The target is an anti-sigma B factor antagonist from Rhodospirillaceae, possibly a single domain of it. The binder is a 125-residue nanobody, and both chains are numbered sequentially, not by an antibody scheme.

Target sequence: MILKQQDNTAVVHLSGALTHTAFGRFNDVLDHMRATGAQSYVLDLAEVPFIDSSGIGMLLMSQEVAEQRECSLTLRCVEPAVWSILEQAHVTELFVLEDGRTSEAA

Starting nanobody: QVQLVESGGGSVQAGGSLRLSCAASGTVFLIRAVGWFRQAPGKEREGVAALRVRSGKTYYADSVKGRFTVSLDNAKNTVYLQMNSLKPEDTALYYCAALFRASRRLLDPNEYQYWGQGTQVTVSA

Modelled complex:
């Protein structure tokens, strides 16, 4: 996972499957979010091919950190398979999705 | 899913007061912030006041600061907007709105996901 900050926005480039095995690496993301002075966070999921219930839990934890810091959180570049999992779990309304997906394009 | 119902609108003369209510029902535990917005004819909807549910922190547009107070009654799942020293410029359709996600811009209507039907406030000179 690669961390970049430009101005008041911190961008985290996530990679690999977001499952329970990613928890240690994702804790480093959460600790960075708590420590930085950013006003906005972006989680880039372009290199995340899969997510399960543990991974959804990790995304929800990042939302809680953003709330505690009174900051915004955006998900971007969500792969279609991951998007479908988030939709089936009915959690898309809990996140800002910068590069939204539309079923009309399919 | 939440339903928001505003009440307390009406007509008042300049200098008067009104108290608006926004009653929330449904999955209210998901609400992170409640905002009050207004729209006058021919104008864009603008943020008036907002409240972060967990911290109780409040935010106000400069045009209403010192005159309006937003508050929350958790037991009733109701947010109030106390409007004092009303001016004709405050005439508008007032909406409450709810937000389920983390945001830094609580007075931006584009941040909000659920909206009430609105209640009319009319302030005559």
């Amino acid at each position: 996972m690669i961390l970049k900050q430009q101005d008041n926005t911190a961008v985290v480039h996530l990679s690999g499957a977001l499952t329970h095995t990613a928890f240690g690496r994702f804790n480093d993301v959460l600790d960075h979010m708590r420590a930085t002075g950013a006003q906005s966070y972006v989680l880039d999921l372009a290199e995340v091919p899969f997510i399960d219930s543990s991974g959804i839990g990790m995304l929800l934890m990042s939302q809680e950190v953003a709330e505690q810091r009174e900051c915004s959180l955006t998900l971007r570049c969500v792969e279609p398979a991951v998007w479908s999992i988030l939709e089936q779990a009915h959690v898309t309304e809990l996140f800002v999705l910068e590069d939204g997906r539309t079923s009309e394009a399919a | 899913q939440v339903q928001l119902v505003e009440s307390g609108g009406g007509s008042v003369q300049a200098g008067g007061s009104l108290r608006l209510s926004c009653a929330a029902s449904g999955t209210v535990f998901l609400i992170r912030a409640v905002g009050w917005f207004r729209q006058a004819p021919g104008k864009e909807r603008e943020g008036v006041a907002a409240l972060r549910v967990r911290s109780g922190k409040t935010y106000y547009a400069d045009s209403v600061k010192g005159r309006f107070t937003v508050s929350l009654d958790n037991a009733k799942n109701t947010v109030y907007l106390q409007m004092n020293s009303l001016k004709p410029e405050d005439t508008a359709l007032y909406y409450c709105a709810a937000l389920f996600r983390a945001s830094r811009r609580l007075l931006d209507p584009n941040e909000y996901q659920y909206w009430g039907q609105g209640t009319q406030v009319t302030v005559s000179a």

The target site comprises helical Q63, E64, A66, E67, E93 and L94, strand residue L73, and loop residues E70, C71, S72, F95 and V96. All structures are predicted, and every effect comes from comparing modelled interfaces, not from measurement. Mutations are always in the binder and are made on the current lead, initially the starting nanobody.

## Mutant 1: R52Y

R52Y is a large predicted regression from the current lead. R52, in CDR2, lies against target E70, whereas the tyrosine mutant has no reliable docking position. Losing a positive charge beside this glutamate is a plausible cause.

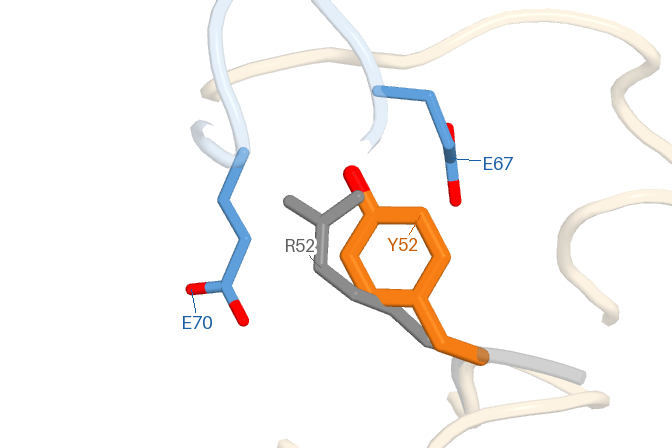
R52Y overlaid on the earlier pose near target E67 and E70, with the old side chain gray, the new one orange and target residues blue. Only one of the repeated predictions is pictured each time, with dashes for its possible hydrogen bonds; the description keeps to bonds found in a majority of the models.

## Mutant 2: R52G/A102N

With R52G/A102N, predicted binding weakens sharply. Glycine removes the side chain that meets target E70. Asparagine enlarges A102 in CDR3, which hydrogen-bonds through its backbone to target Q63 and rests on A66 and E67. The model cannot place this mutant with confidence, and either mutation could be responsible.

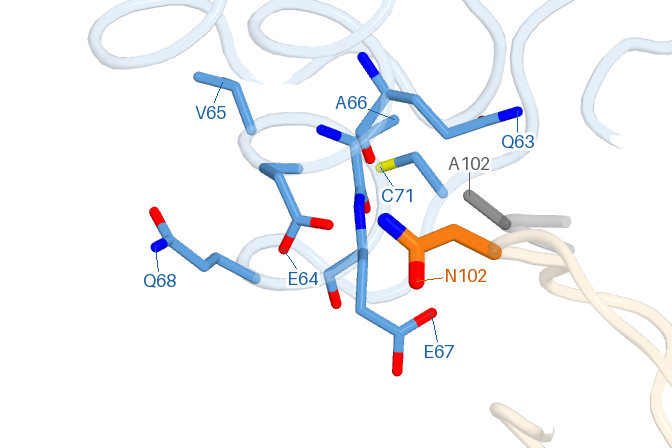
A102N overlaid on the earlier pose near target Q63, A66 and E67.

## Mutant 3: R32G/Y59F

R32G/Y59F is predicted to make a much poorer binder than the current lead. R32, in CDR1, forms salt bridges with target E64 and E67, while Y59, in CDR2, only grazes E70. The mutant lacks both the arginine's charge and the tyrosine's hydroxyl, and its placement is uncertain. R32G seems the likelier cause but is not isolated.

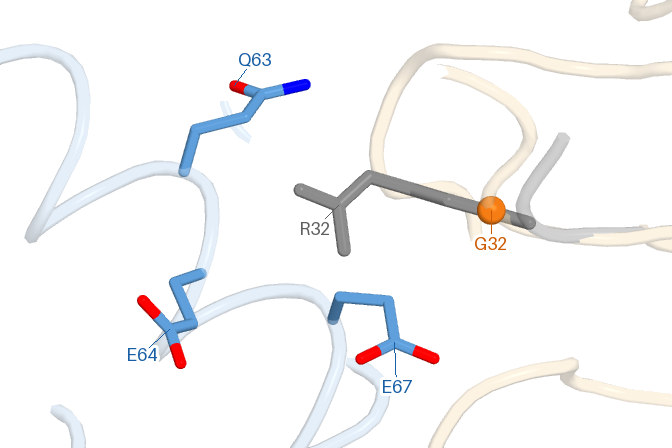
R32G with target Q63, E64 and E67.

## Mutant 4: R52L

The R52L mutant loses heavily on predicted affinity. Leucine offers hydrocarbon bulk where arginine meets target E70, yet no dependable complex emerges. Since tyrosine fares similarly, this position probably needs arginine's charge or reach.

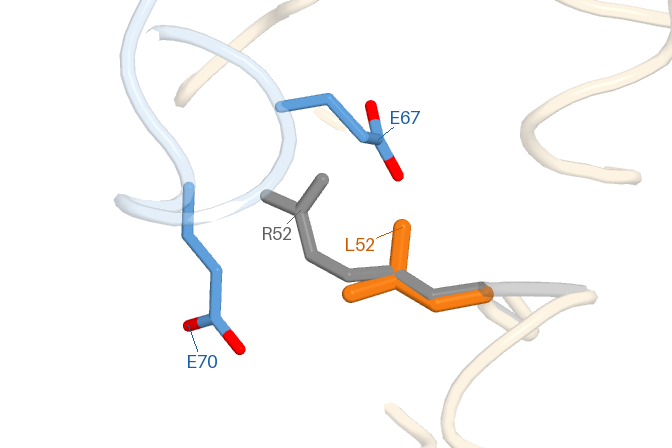
R52L overlaid on the earlier pose near target E67 and E70.

## Mutant 5: R54H/R101L

With R54H/R101L included, the binder is expected to fall far short of the current lead. R54, in CDR2, forms a salt bridge with target E64, and R101, in CDR3, lies along target F95 and V96. Both become shorter, largely uncharged residues, and the binding mode is unresolved. Their effects cannot be separated.

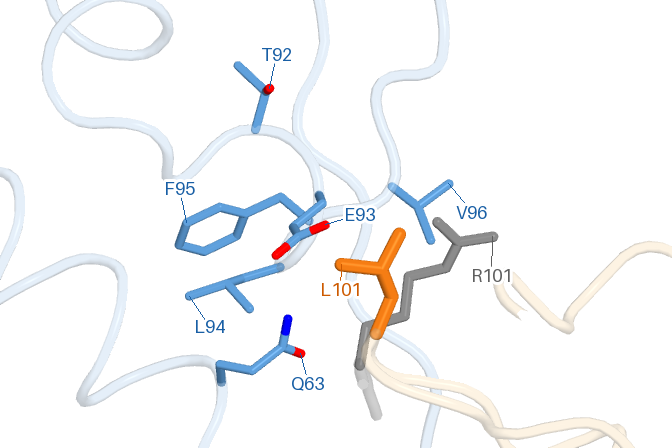
R101L overlaid on the earlier pose near target E93, L94, F95 and V96.

## Mutant 6: R54Y

R54Y marks a steep computed decline from the current lead. Tyrosine cannot reproduce the salt bridge to target E64, and the model finds no convincing arrangement. This suggests that charge pairing here helps position the starting nanobody.

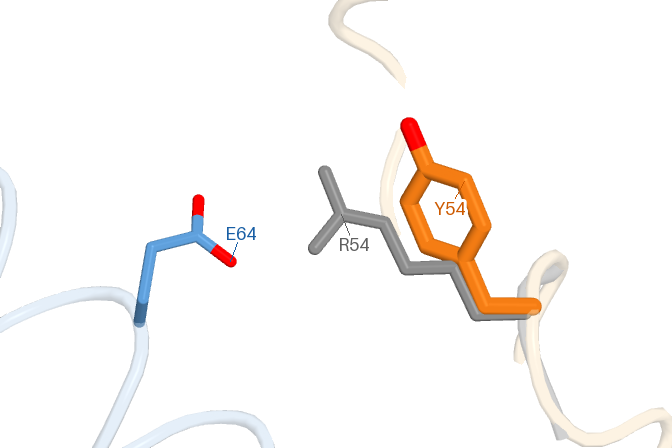
R54Y overlaid on the earlier pose near target E64.

## Mutant 7: R54T

For R54T, predicted binding is weakened, though less severely than for R54Y. Threonine is short and neutral, cannot pair ionically with target E64, and also leaves docking uncertain. The common loss of charge fits both results, but the contacts do not explain their different sizes.

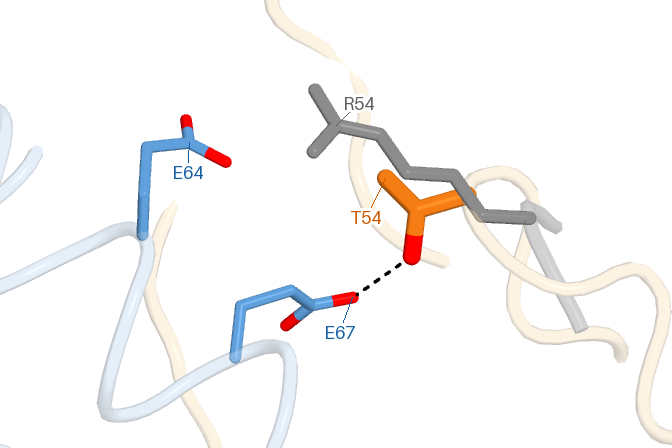
R54T with target E64 and E67.

## Mutant 8: K57R/A102P

K57R/A102P is predicted to make a better binder, and it becomes the current lead. In CDR2, R57 keeps the lysine's salt bridge to target E70. P102 rests on target Q63 and A66, giving up alanine's backbone hydrogen bond.

Elsewhere, binder R52 gains salt bridges to target E67 and E70, binder Y59 gains a hydrogen bond to E70, and binder R104 loses contact with target C71. Arginine's broader charged group and proline's rigidity could each support this richer network, so neither can be credited alone.

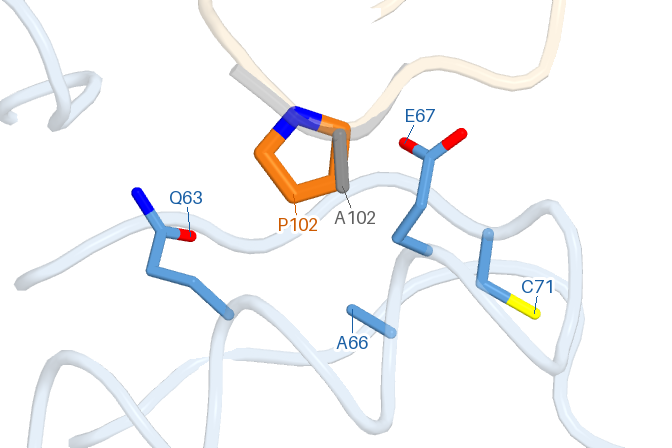
A102P with target Q63, A66, E67 and C71.

## Mutant 9: P102F

The P102F mutant trails the current lead widely in predicted affinity. Proline sits against the target helix at Q63 and A66, whereas phenylalanine yields no trustworthy complex. The aromatic ring may be too large, and the loop also loses proline's constraint.

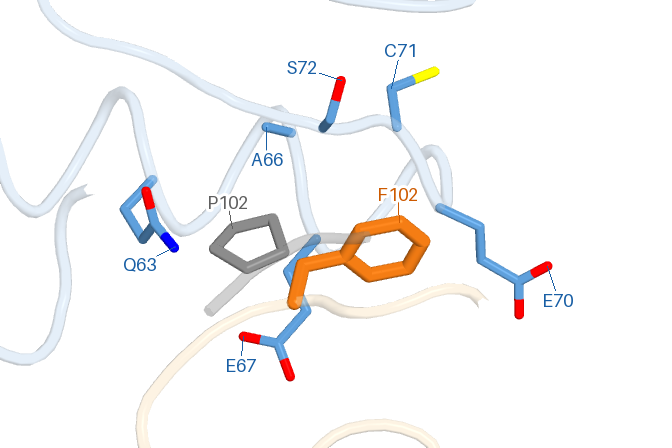
P102F with target Q63, A66, E67 and neighboring residues.

## Mutant 10: R32N/R104M

Carrying R32N/R104M, the binder is expected to underperform the current lead badly. Asparagine cannot make the salt bridges from R32 to target E64 and E67, and methionine replaces a CDR3 arginine that touches target Q39. No clear binding mode remains. The broken bridges are a likely, though unisolated, cause.

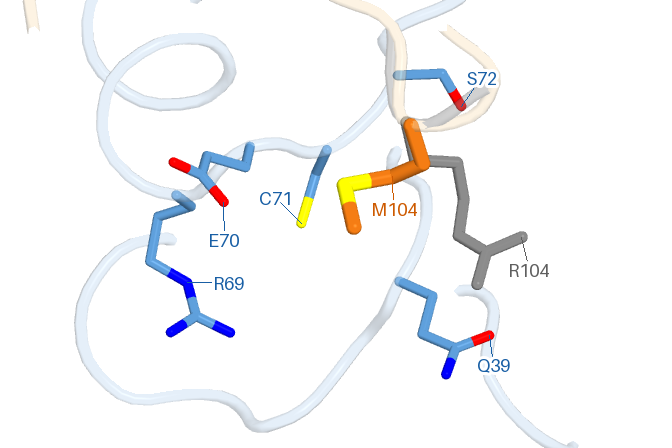
R104M overlaid on the earlier pose near target Q39, C71 and S72.

## Mutant 11: R32K

R32K is a major predicted step back from the current lead. Lysine still lies against target E67 but makes neither salt bridge, and a new contact between binder R54 and target Q68 does not compensate. Charge alone appears insufficient: arginine's longer, forked side chain is probably needed to span E64 and E67.

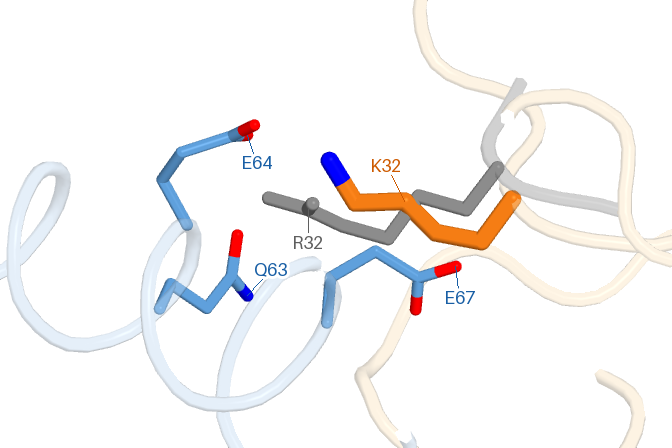
R32K with target Q63, E64 and E67.

## Mutant 12: Q113Y

With Q113Y, computed binding is weakened. Q113, in CDR3, hydrogen-bonds to the backbone of target E93 in the starting design but has no stable contact in the current lead, and tyrosine makes none either.

Binder R104 regains target C71, but binder R52 loses its bridge to target E67. Binder R101 also loses its hydrogen bond to the target E93 backbone and its contact with L94. The cost therefore appears indirect.

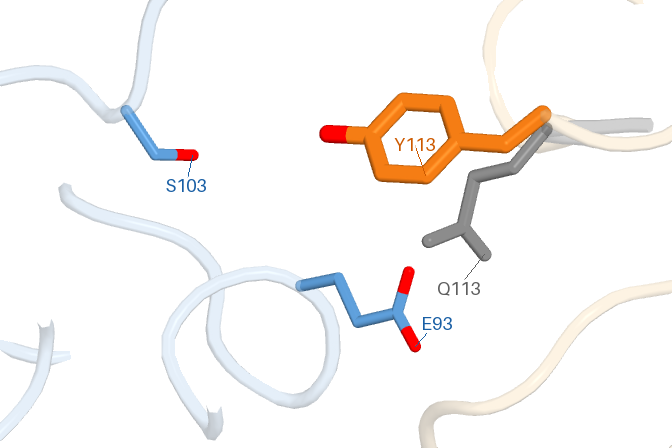
Q113Y with the target's E93 and S103.

## Mutant 13: F100I/S103P

F100I/S103P is predicted to leave the binder much poorer. In CDR3, F100 covers target E93 and L94. Binder S103, originally joined to target C71 by a backbone hydrogen bond, now only brushes E70, C71 and S72. The mutant cannot be docked reliably. Isoleucine's branching near the backbone or proline's constraint could each distort the loop.

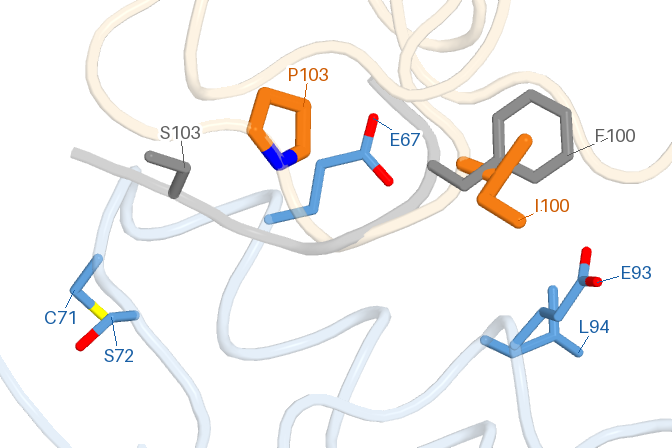
F100I/S103P with target E67, C71, S72, E93 and L94.

## Mutant 14: Q113K

The Q113K mutant loses on predicted affinity. Where glutamine has no lasting contact, lysine makes only a glancing one with target E93, despite the opposite charges. Binder R52 and R101 lose the same contacts as with Q113Y, suggesting that glutamine helps maintain the surrounding geometry.

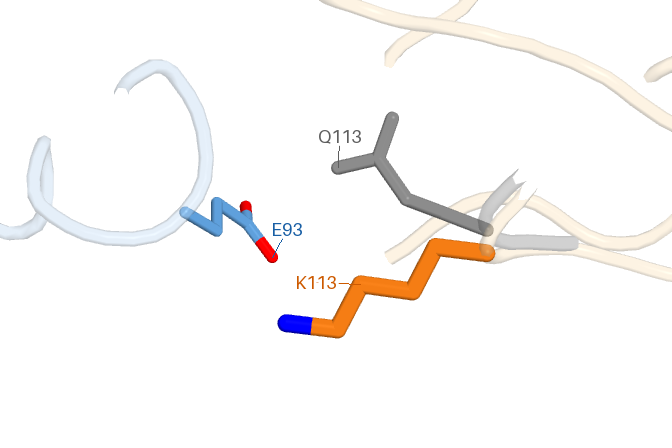
Q113K with target E93.

## Mutant 15: R104P

With R104P, the binder is expected to outbind the current lead, and the mutation is carried forward. Arginine touches target Q39, whereas proline settles against target C71 and S72. A compact ring plausibly fits this target loop while stiffening CDR3, and the positive charge appears dispensable here.

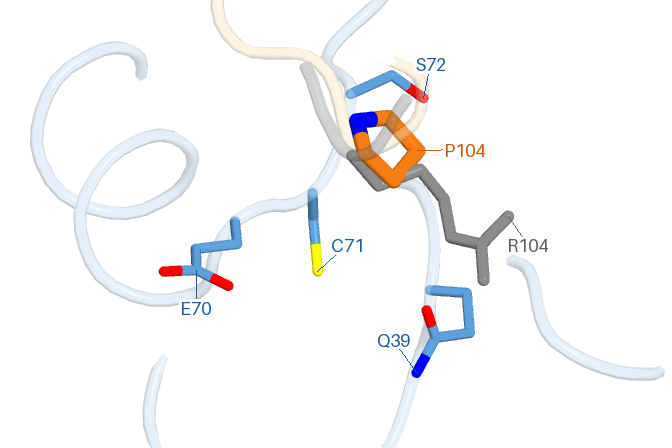
R104P with target Q39, E70, C71 and S72.

## Mutant 16: F100L

F100L is a predicted improvement and becomes the current lead. Leucine contacts target E93 and L94 just as phenylalanine does, so the contacts do not explain the gain. The smaller aliphatic side chain may simply fit better. The result also suggests that the loss with F100I/S103P is not merely due to removing the aromatic ring.

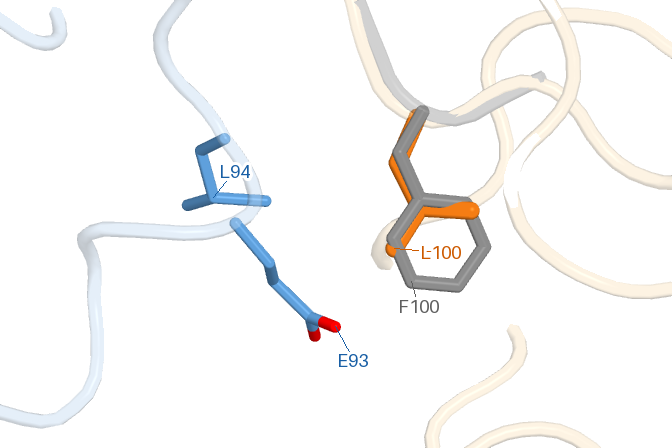
F100L with target E93 and L94.

## Mutant 17: P102K/P104Y

For P102K/P104Y, predicted binding drops steeply. In the current lead, P102 rests on target Q63, A66 and E67, and P104 on target S72. With both replaced by larger residues, the model settles on no credible complex. Crowding or a looser CDR3 could be responsible, and neither mutation is tested alone.

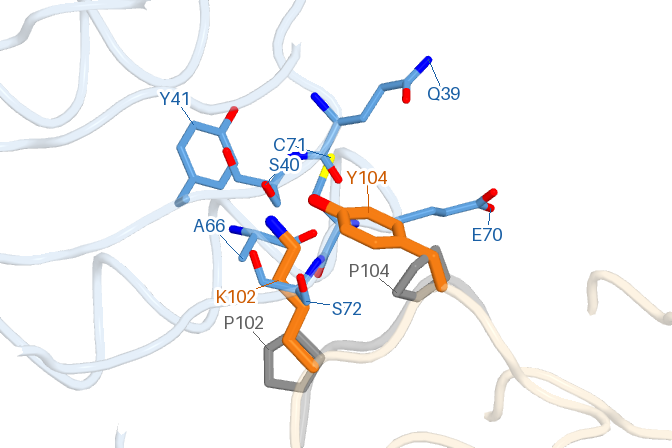
P102K/P104Y overlaid on the earlier pose near target A66, E70, C71 and S72.

## Final design and target preferences

The best design overall is mutant 16, which combines K57R/F100L/A102P/R104P. It is predicted to bind far better than the starting nanobody, with a confidently modelled interface.

Final nanobody: QVQLVESGGGSVQAGGSLRLSCAASGTVFLIRAVGWFRQAPGKEREGVAALRVRSGRTYYADSVKGRFTVSLDNAKNTVYLQMNSLKPEDTALYYCAALLRPSPRLLDPNEYQYWGQGTQVTVSA

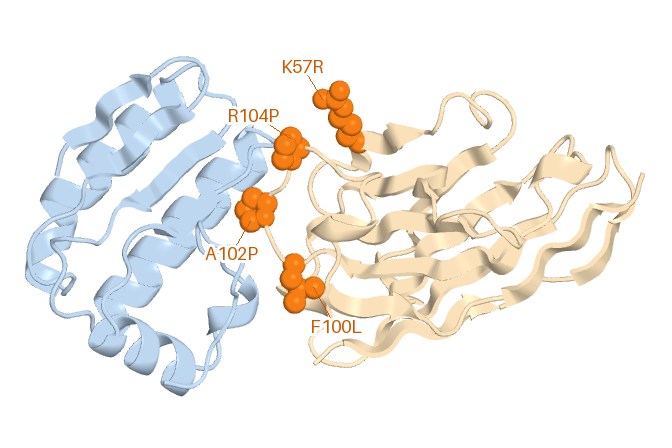
The final complex, with the target pale blue, the binder pale orange and side chains differing from the start as orange spheres.

The predictions favor arginines facing the target's acidic patch. Binder R32 bridges target E64 and E67, R52 bridges E67 and E70, and R57 pairs with E70, which also accepts a hydrogen bond from binder Y59. Neutral replacements at binder positions 52 and 54 are disfavored, although R54 is not among the final contacts. At position 32, even lysine falls short.

In CDR3, the predictions favor compact nonpolar residues: proline at 102 against target Q63, A66 and E67, proline at 104 against S72, and leucine at 100 against E93 and L94. Binder L30 also touches target L94. Binder R101 lies along target L94, F95 and V96 and hydrogen-bonds to the E93 backbone, while binder Y114 also hydrogen-bonds to E93.

Beyond preserving the arginines, the predictions argue against bulk at binder position 102, tyrosine or lysine in place of Q113, and the F100I/S103P and P102K/P104Y combinations.